An antibody Fv against Immunity protein 50

The starting design is an antibody Fv that rests loops from both its chains against Immunity protein 50 of the Chryseobacterium group. Nothing here has been tested at the bench: the structures and all effects on binding are computed predictions. Residues are numbered sequentially along each chain, not by an antibody convention.

Target: MEASELRLNNLLMYEDSIVPIIGMENNDESVIVKINSLTSVDYKKLKPIALTAEWFSRLGFKEAYRSKSRVRFDLPNYCRYDFDLDSNKILQGFLFFGNYIKCNYLHQLQNIYFTLTGEELKIEPAISAVPKVQITLS

Starting design: VH: QVQLVQSGAEVKKPGASVKVSCKAFGYTSNLYAIHWVRQAPGQGLEWVGWIYMARGMINYAQKFQGRVTMTRDTSISTAYMELSRLRSDDTAVYYCARQELFATEIDIWGQGTMVTVSS VL: DIQMTQSPSSVSASVGDRVTIACRASESVSYNLNWYQQRPGKAPQLLIYAADTLESGVPSRFSGSGSGTDFTLTINSLQPEDFATYYCQQGGKNPYTFGGGTKLEIK

This is the structural model for those sequences.
Amino acid sequence: MEASELRLNNLLMYEDSIVPIIGMENNDESVIVKINSLTSVDYKKLKPIALTAEWFSRLGFKEAYRSKSRVRFDLPNYCRYDFDLDSNKILQGFLFFGNYIKCNYLHQLQNIYFTLTGEELKIEPAISAVPKVQITLS
Amino acid sequence: QVQLVQSGAEVKKPGASVKVSCKAFGYTSNLYAIHWVRQAPGQGLEWVGWIYMARGMINYAQKFQGRVTMTRDTSISTAYMELSRLRSDDTAVYYCARQELFATEIDIWGQGTMVTVSS
Amino acid sequence: DIQMTQSPSSVSASVGDRVTIACRASESVSYNLNWYQQRPGKAPQLLIYAADTLESGVPSRFSGSGSGTDFTLTINSLQPEDFATYYCQQGGKNPYTFGGGTKLEIK
């Protein structure tokens, strides 16, 4: 994950918590990311969130369809993610009028959505993503 | 409810151009594409291209490259398809049809516009 | 370009019959396969999207199945209003392509 992939409001993992990027600063040694009012971390301590059925459920996207082998989540603007329950592979995902856009991680999806719509992808209950370590000083 | 209403029938001579309009009613979002699909008499459906209303991005079938121009006016929710250097085998009903952003399907179709090219 | 092959090109059936229409793609389209009904003199209407999902308002006698390259539209208990031409269409890759159509005639 390169620092140049990251943008304000991107959601990433810091330790065991989902955190938003609320600020970024380039210093002489690295890119420092502000994740709440009290905590800034080196961007390398952040991990991307994979696009999986489990993560879509945790992020609050609603299931539109479920069978023994397949589950579908509805996202805004008729975006539909189908996952194979046996392999966890994306069967149907992010299309832009017949152009499949490969997207492995949530922050990449957020950035593509913003580029194409001019609006942030609404993600709830991302409220539980506030880092538990915001009072930790290292 | 959402509707697409197209301009009326056109009769043209070979070599002329035609411009068909397609107005969307019933919603305010511009996060959708308008496809143009034609059907010659007694024939199947043939995709011409699409225009993304929000940003004006286009994609044309190779067969129509250089003869088709798709434009839009978002202030009146209207898409246009202009086909130039008409010939008799361009005689068809021309449909506009909507696809919502990120949807996989074309869901709403206009009523069709008959374009007749004859000498 | 992805070629979409429909079979049969026409079929005659009686009210109450079960009819099956096949659509084959020249390469995988995953689940990006839609079915349309076109009644005489009318615009096409969406019946089924994403291979197997009924559009709102479509009678439950219509069903779709398949993925990848082989797809099927099934009409159970055929009704007089089902007299129409049916098209499959892939939207997984540009250019969008349609099958050649299947004309359903009621005996």
């Amino acid at each position: 994950m390169e620092a140049s992939e990251l943008r304000l409001n991107n959601l990433l993992m810091y330790e065991d918590s989902i955190v938003p990027i609320i600020g970024m600063e380039n210093n002489d040694e690295s890119v420092i990311v502000k994740i709440n009012s009290l905590t800034s971390v080196d961007y390398k301590k952040l991990k991307p969130i994979a696009l999986t059925a489990e993560w879509f459920s945790r992020l609050g996207f609603k299931e539109a369809y479920r069978s023994k082998s397949r589950v579908r989540f509805d996202l805004p603007n008729y975006c539909r993610y189908d996952f194979d329950l046996d392999s966890n592979k994306i069967l149907q995902g992010f299309l832009f009028f017949g152009n499949y856009i490969k997207c492995n991680y949530l922050h990449q999806l957020q950035n593509i959505y913003f580029t194409l719509t001019g609006e942030e992808l609404k993600i709830e209950p991302a409220i539980s993503a506030v880092p538990k370590v915001q009072i930790t000083l290292s | 409810q959402v509707q697409l209403v197209q301009s009326g029938a056109e009769v043209k001579k070979p070599g002329a151009s035609v411009k068909v309009s397609c107005k969307a009613f019933g919603y305010t979002s511009n996060l959708y594409a308008i496809h143009w699909v034609r059907q010659a008499p007694g024939q199947g459906l043939e995709w011409v291209g699409w225009i993304y209303m929000a940003r004006g991005m286009i994609n044309y079938a190779q067969k129509f490259q250089g003869r088709v121009t798709m434009t839009r006016d978002t202030s009146i929710s209207t898409a246009y398809m202009e086909l130039s250097r008409l010939r008799s085998d361009d005689t068809a009903v021309y449909y506009c049809a909507r696809q919502e952003l990120f949807a996989t399907e074309i869901d709403i179709w206009g009523q069709g516009t008959m374009v007749t090219v004859s000498s | 370009d992805i070629q979409m092959t429909q079979s049969p090109s026409s079929v005659s059936a009686s009210v109450g019959d079960r009819v099956t229409i096949a659509c084959r793609a020249s390469e995988s389209v995953s689940y990006n396969l839609n079915w349309y009904q076109q009644r005489p003199g009318k615009a096409p209407q969406l019946l089924i999207y994403a291979a197997d999902t009924l559009e709102s308002g479509v009678p439950s006698r219509f069903s779709g199945s398949g993925s990848g390259t082989d797809f099927t539209l099934t009409i159970n208990s055929l009704q007089p209003e089902d007299f129409a031409t049916y098209y499959c269409q892939q939207g997984g890759k540009n250019p969008y392509t349609f099958g050649g159509g299947t004309k359903l005639e009621i005996k």

Heavy-chain A33, W50, Y52, Q99 and L101 gather around target F97, joined by light-chain Y96. Nearby, heavy-chain F102 lies against target C79, F94, Y113 and L116. On the more polar side of the site, heavy-chain E105 pairs with target R80, while light-chain D52 and T53 meet target R70 and R72. Each step edits the template, meaning the best design so far, which at first is this one.

The first step, heavy-chain L101Y, gives a far poorer predicted binder. The leucine, in CDR-H3, lies against target F96 and F97. The tyrosine variant cannot be placed on the target with confidence, so there are no new contacts to interpret. A rigid ring with a polar tip may fit poorly beside the two phenylalanines, and the template keeps its leucine.

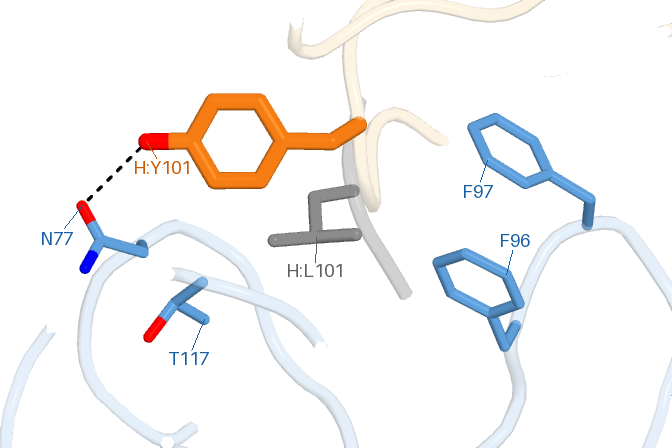
Heavy-chain L101Y, with the old side chain in gray, the new one in orange, and target N77, F96, F97 and T117 in blue. Each close-up shows one of several predicted models, with close polar atoms joined by dashes; only those that persist from model to model count as bonds in the text.

Heavy-chain A33L, in CDR-H1, is predicted to be deleterious and is dropped. Leucine touches target F97 as alanine does, but heavy-chain W50 loses its hydrogen bond to that residue's backbone, and heavy-chain Q99 loses contact with it too. Despite some gains elsewhere, the larger side chain seems to crowd its neighbours.

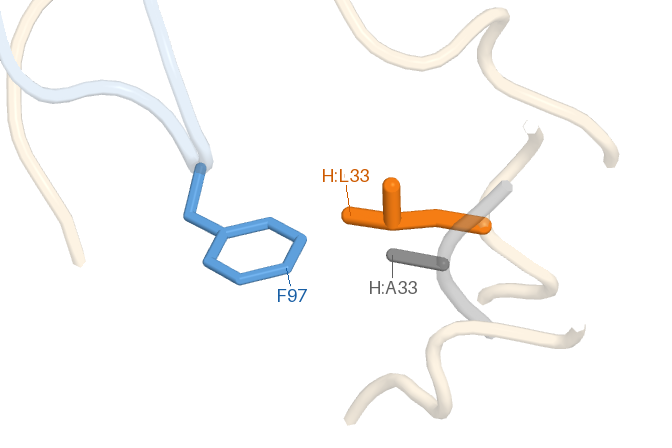
Heavy-chain A33L beside target F97.

In CDR-L1, light-chain S30I is predicted to be neutral. Serine hydrogen-bonds to the backbone of target L91, whereas isoleucine, lacking a hydroxyl, only grazes that residue. The bond from light-chain T53 to target R72 also goes. Such bonds may be worth little where water can replace them. Like any edit that brings no predicted gain, this one is not carried forward.

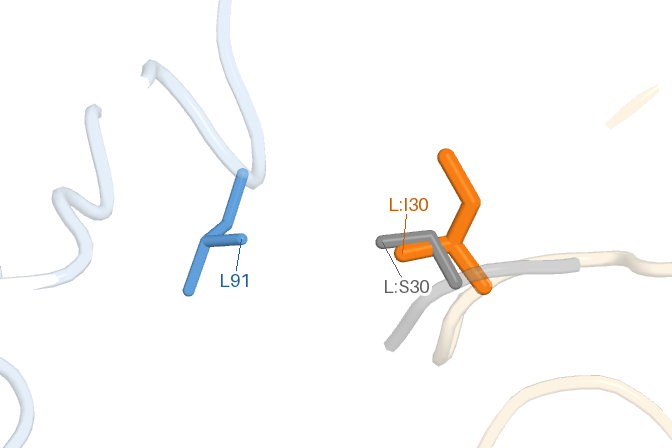
Light-chain S30I beside target L91.

Heavy-chain Y52I, in CDR-H2, makes neither a better nor a poorer predicted binder. Isoleucine keeps the tyrosine's contact with target F96 and F97 but cannot reproduce its hydrogen bond to the backbone of target L116. The pose shifts, and heavy-chain W50 loses its hydrogen bond while heavy-chain Y27 and T28 find the backbone of target Y78 and N77. These changes may roughly cancel.

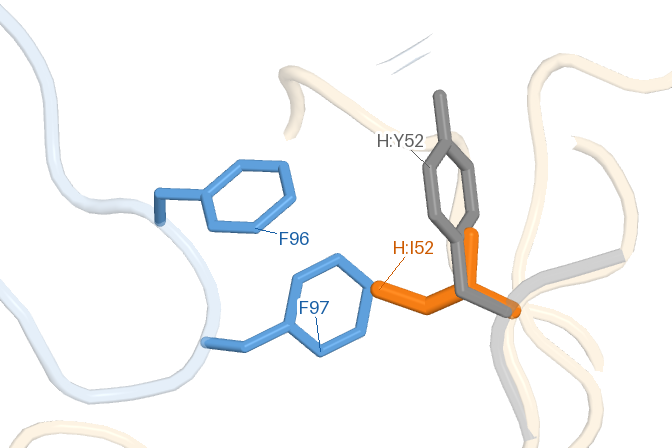
Heavy-chain Y52I with target F96 and F97, the old binder laid onto the new pose.

The next step pairs light-chain N32L with light-chain D52S and is predicted to be harmless. In CDR-L1, position 32 trades a hydrogen bond to target Q92 for nonpolar contact with target L95. In CDR-L2, position 52 gives up its salt bridge to target R70, which serine scarcely reaches. Either the bridge contributes little or the new packing offsets its loss; the paired edits leave both readings open.

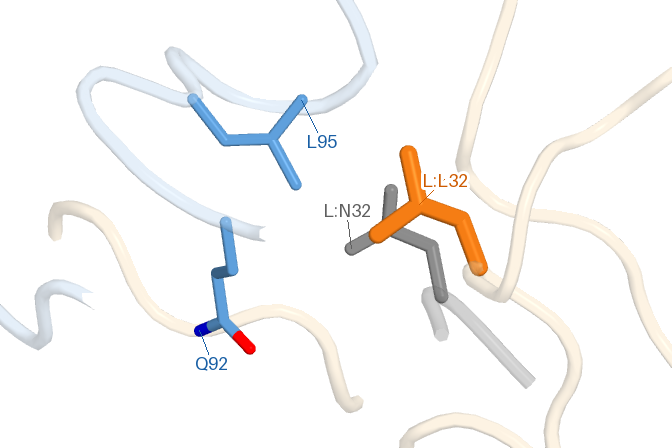
Light-chain N32L with target Q92 and L95.

Together, heavy-chain L101W and light-chain N32H are predicted to destabilize the complex, and neither is kept. The tryptophan leaves target F97 and spreads over target C79, F96, Y113, L116 and T117. As the pose shifts, heavy-chain F102 loses target C79, Y113 and L116, which suggests that the large ring takes over its neighbour's place. The histidine, meanwhile, rests on target L95 without the old bond to target Q92. Blame cannot be assigned to one edit, although both aromatic replacements of heavy-chain L101 occur in poorer predicted binders.

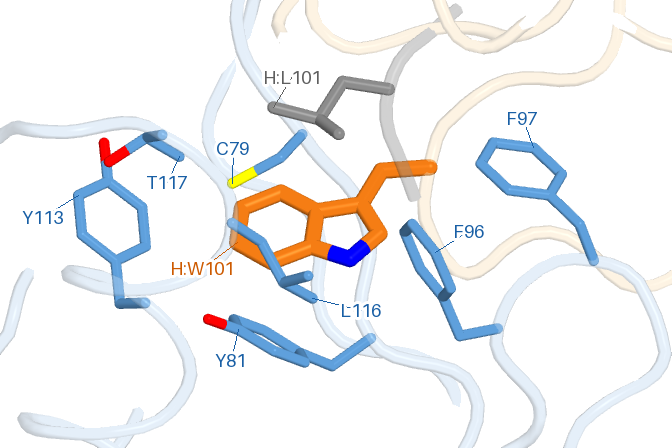
Heavy-chain L101W among target C79, Y81, F96, F97, Y113, L116 and T117.

Light-chain Y96H, in CDR-L3, leaves the predicted stability of the complex about the same. Tyrosine covers target F97 and G98 and hydrogen-bonds to the glycine's backbone. Histidine still touches target F97 and bonds to that residue's backbone instead. Either polar ring appears able to serve this target loop.

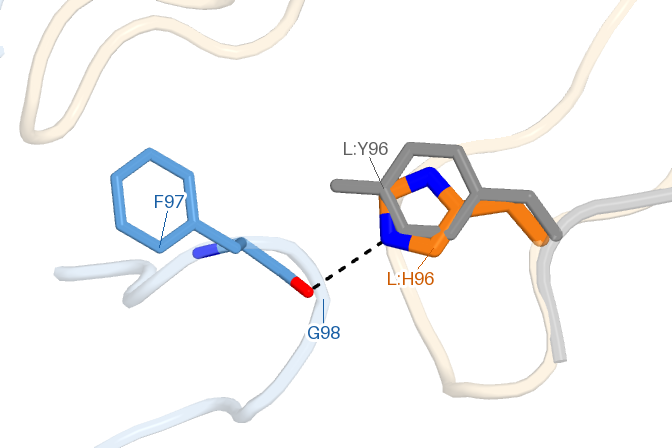
Light-chain Y96H with target F97 and G98.

Heavy-chain L31M with light-chain N32S is predicted to be neutral. Methionine, in CDR-H1, meets target T117 just as leucine does. The short serine loses the asparagine's bond to target Q92 and only brushes it and target L95, a further sign that this bond is dispensable.

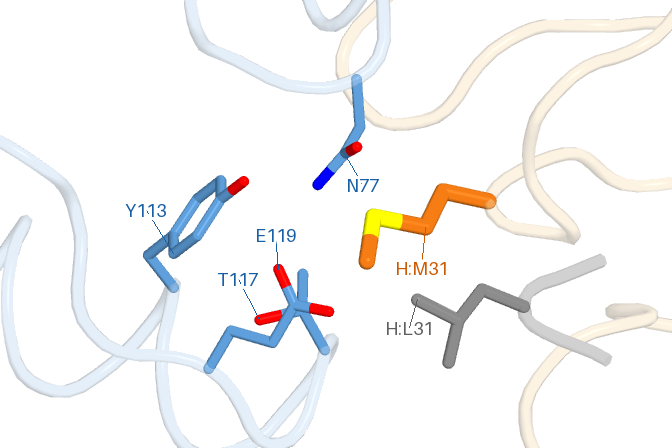
Heavy-chain L31M with target N77, Y113, T117 and E119.

Heavy-chain L31N with light-chain T53N is predicted to be beneficial, and both edits enter the template. Heavy-chain N31 retains the contact with target T117, while light-chain position 53, in CDR-L2, exchanges a hydrogen bond to target R72 for packing against target Y65. The pose shifts: heavy-chain Y52 and L101 now press on target L116, and heavy-chain F102 leaves that residue and gains target Y81. The benefit may lie in this reseating, and neither edit can be credited alone.

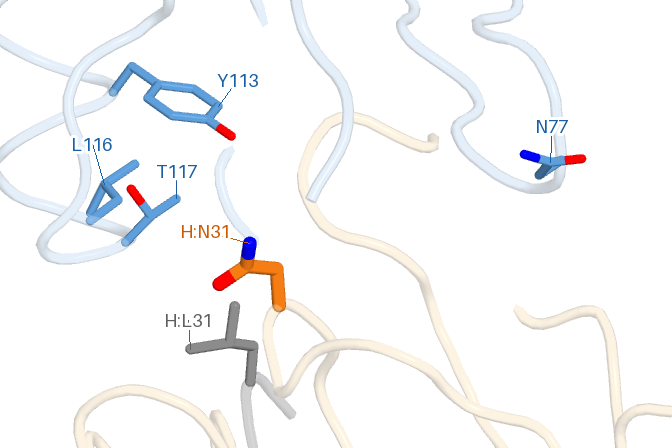
Heavy-chain L31N with target N77, Y113, L116 and T117.

On this template, light-chain D52N yields a better predicted binder and is carried forward. The original salt bridge is already gone in the shifted pose, and neither aspartate nor asparagine holds a lasting contact with the target, so local contacts do not explain the result. Farther off, heavy-chain N31 gains a hydrogen bond to the backbone of target Y78, and heavy-chain M57 and E100 settle against target L116 and R80, though heavy-chain L101 and F102 lose some packing. Removing the charge may act indirectly.

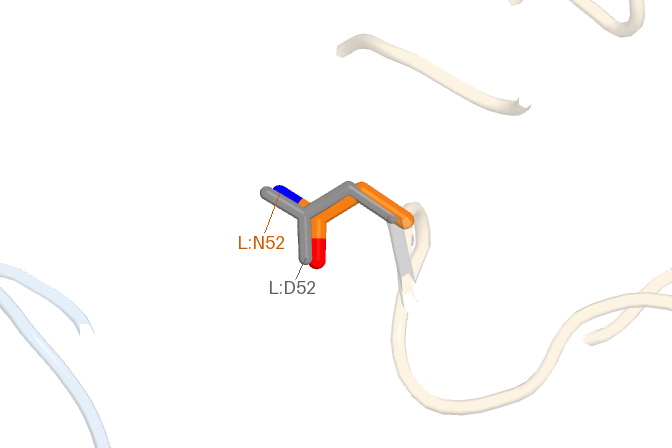
Light-chain D52N, with no target residue near enough to be drawn.

Combining heavy-chain Y27R and Q99Y is predicted to be very harmful, so the template stands. In CDR-H1, arginine keeps the contact with target N77 and adds a bond to its backbone. In CDR-H3, tyrosine touches target F97 as glutamine does. New bonds form elsewhere, but heavy-chain S29, N31 and W50 lose theirs to the backbone of target N77, Y78 and F97, respectively. Extra bulk beside target F97 is a plausible cause, as with heavy-chain A33L, but the arginine may also be responsible.

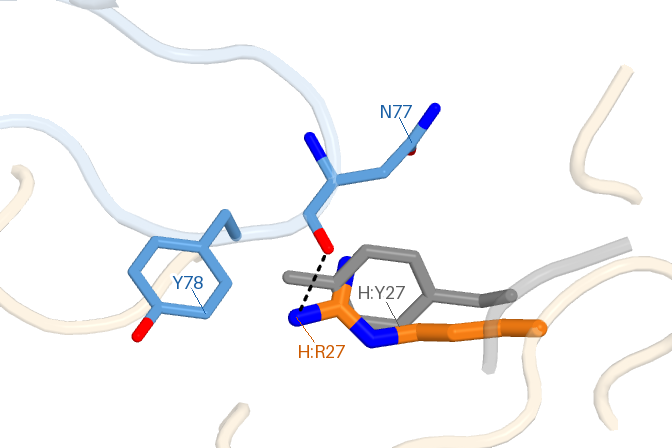
Heavy-chain Y27R with target N77 and Y78, the old binder laid onto the new pose.

Heavy-chain W50Y, in CDR-H2, is predicted to destabilize the complex greatly and is set aside. Tryptophan both lies against target F97 and hydrogen-bonds to its backbone; tyrosine preserves only the packing. Heavy-chain S29 and N31 lose their bonds as well, and the backbone link between heavy-chain L101 and target R80 breaks. The tryptophan's bond also disappears in the neutral heavy-chain Y52I step, so its loss is unlikely to be the whole explanation. The broad indole ring probably helps to seat the entire Fv.

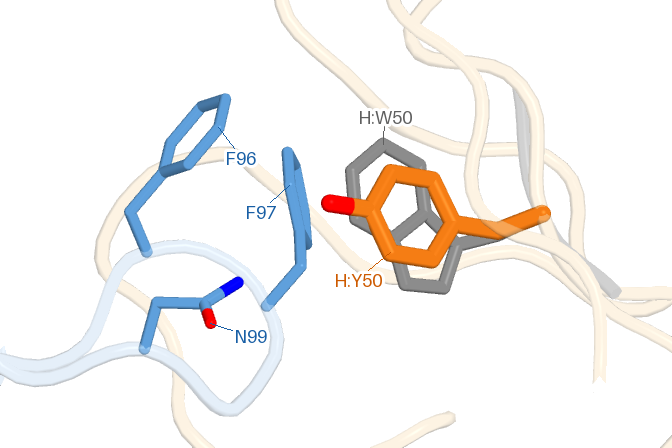
Heavy-chain W50Y with target F96, F97 and N99.

The variant carrying heavy-chain R55M and light-chain A50Y is a poorer predicted binder and is not retained. Methionine, in CDR-H2, stays against target L116 but cannot donate the arginine's hydrogen bond to the backbone of target T115. In CDR-L2, where alanine only skims target Y65 and R70, tyrosine makes fuller contact with target R70 and reaches target K89. Heavy-chain N31 again loses its bond to target Y78. The added packing apparently fails to repay the lost bonds, though the two edits cannot be separated.

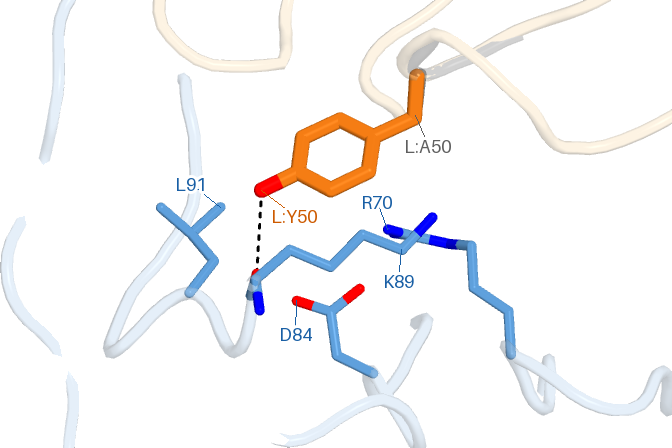
Light-chain A50Y with target R70, D84, K89 and L91, the old binder laid onto the new pose.

The framework edit light-chain Y49D is predicted to be deleterious, leaving the template unchanged. Tyrosine lies against target Y65 and R72, and aspartate replaces that packing with a salt bridge to the arginine. At the same time, heavy-chain E100 loses its salt bridge to target R80, and heavy-chain N31 its bond to target Y78. An ion pair must pay to shed water, and here it seems a poor exchange for an aromatic surface.

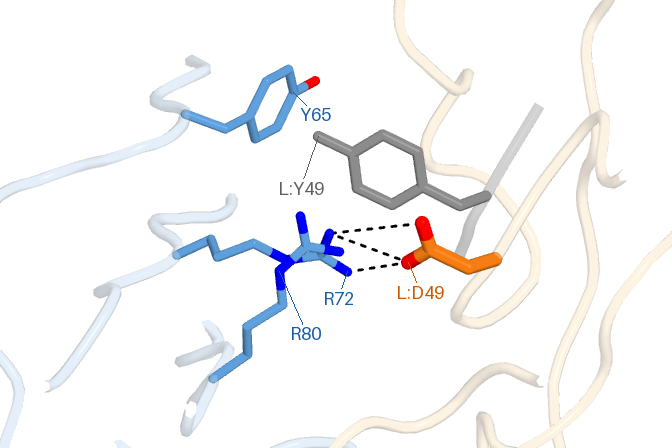
Light-chain Y49D with target Y65, R72 and R80.

The best design overall carries heavy-chain L31N and light-chain D52N and T53N. It is a far better predicted binder than the starting design, and its interface is modelled with confidence.

Final design: VH: QVQLVQSGAEVKKPGASVKVSCKAFGYTSNNYAIHWVRQAPGQGLEWVGWIYMARGMINYAQKFQGRVTMTRDTSISTAYMELSRLRSDDTAVYYCARQELFATEIDIWGQGTMVTVSS VL: DIQMTQSPSSVSASVGDRVTIACRASESVSYNLNWYQQRPGKAPQLLIYAANNLESGVPSRFSGSGSGTDFTLTINSLQPEDFATYYCQQGGKNPYTFGGGTKLEIK

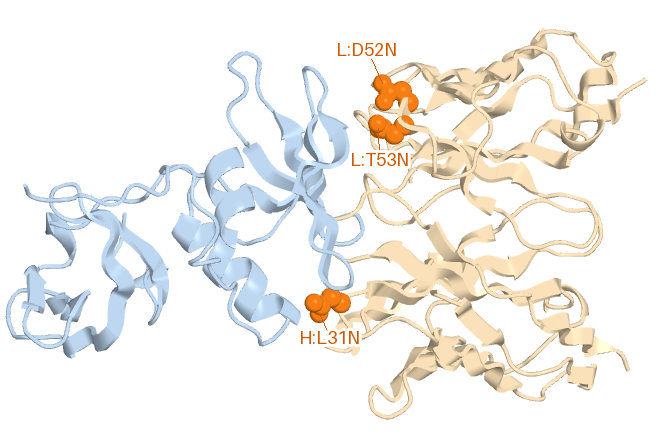
The whole final complex, with the target in pale blue, the binder in pale orange, and the side chains that differ from the start as orange spheres.

Against this target, the predictions favor a close-fitting enclosure for target F96 and F97: tryptophan at heavy-chain 50, leucine at heavy-chain 101 and a small residue at heavy-chain 33. There is more latitude at heavy-chain 52, which accepts isoleucine, and light-chain 96, which accepts histidine. In the final model, CDR-H3 also pairs backbone to backbone with target R80 and D82, heavy-chain F102 covers a hydrophobic patch, and the acidic heavy-chain E100, E105 and D107 engage target R80, although no step edits these aromatic and acidic residues.

Around this core, the predictions favor uncharged, polar asparagine at heavy-chain 31 and light-chain 52 and 53, tyrosine at light-chain 49 and, less certainly, a hydrogen-bond donor at heavy-chain 55. Light-chain 30 and 32 appear tolerant. The predictions disfavor added bulk around target F97, trading the framework tyrosine for a charge, and edits that win a local contact while loosening the heavy chain's hydrogen bonds to the backbone of target N77 and Y78.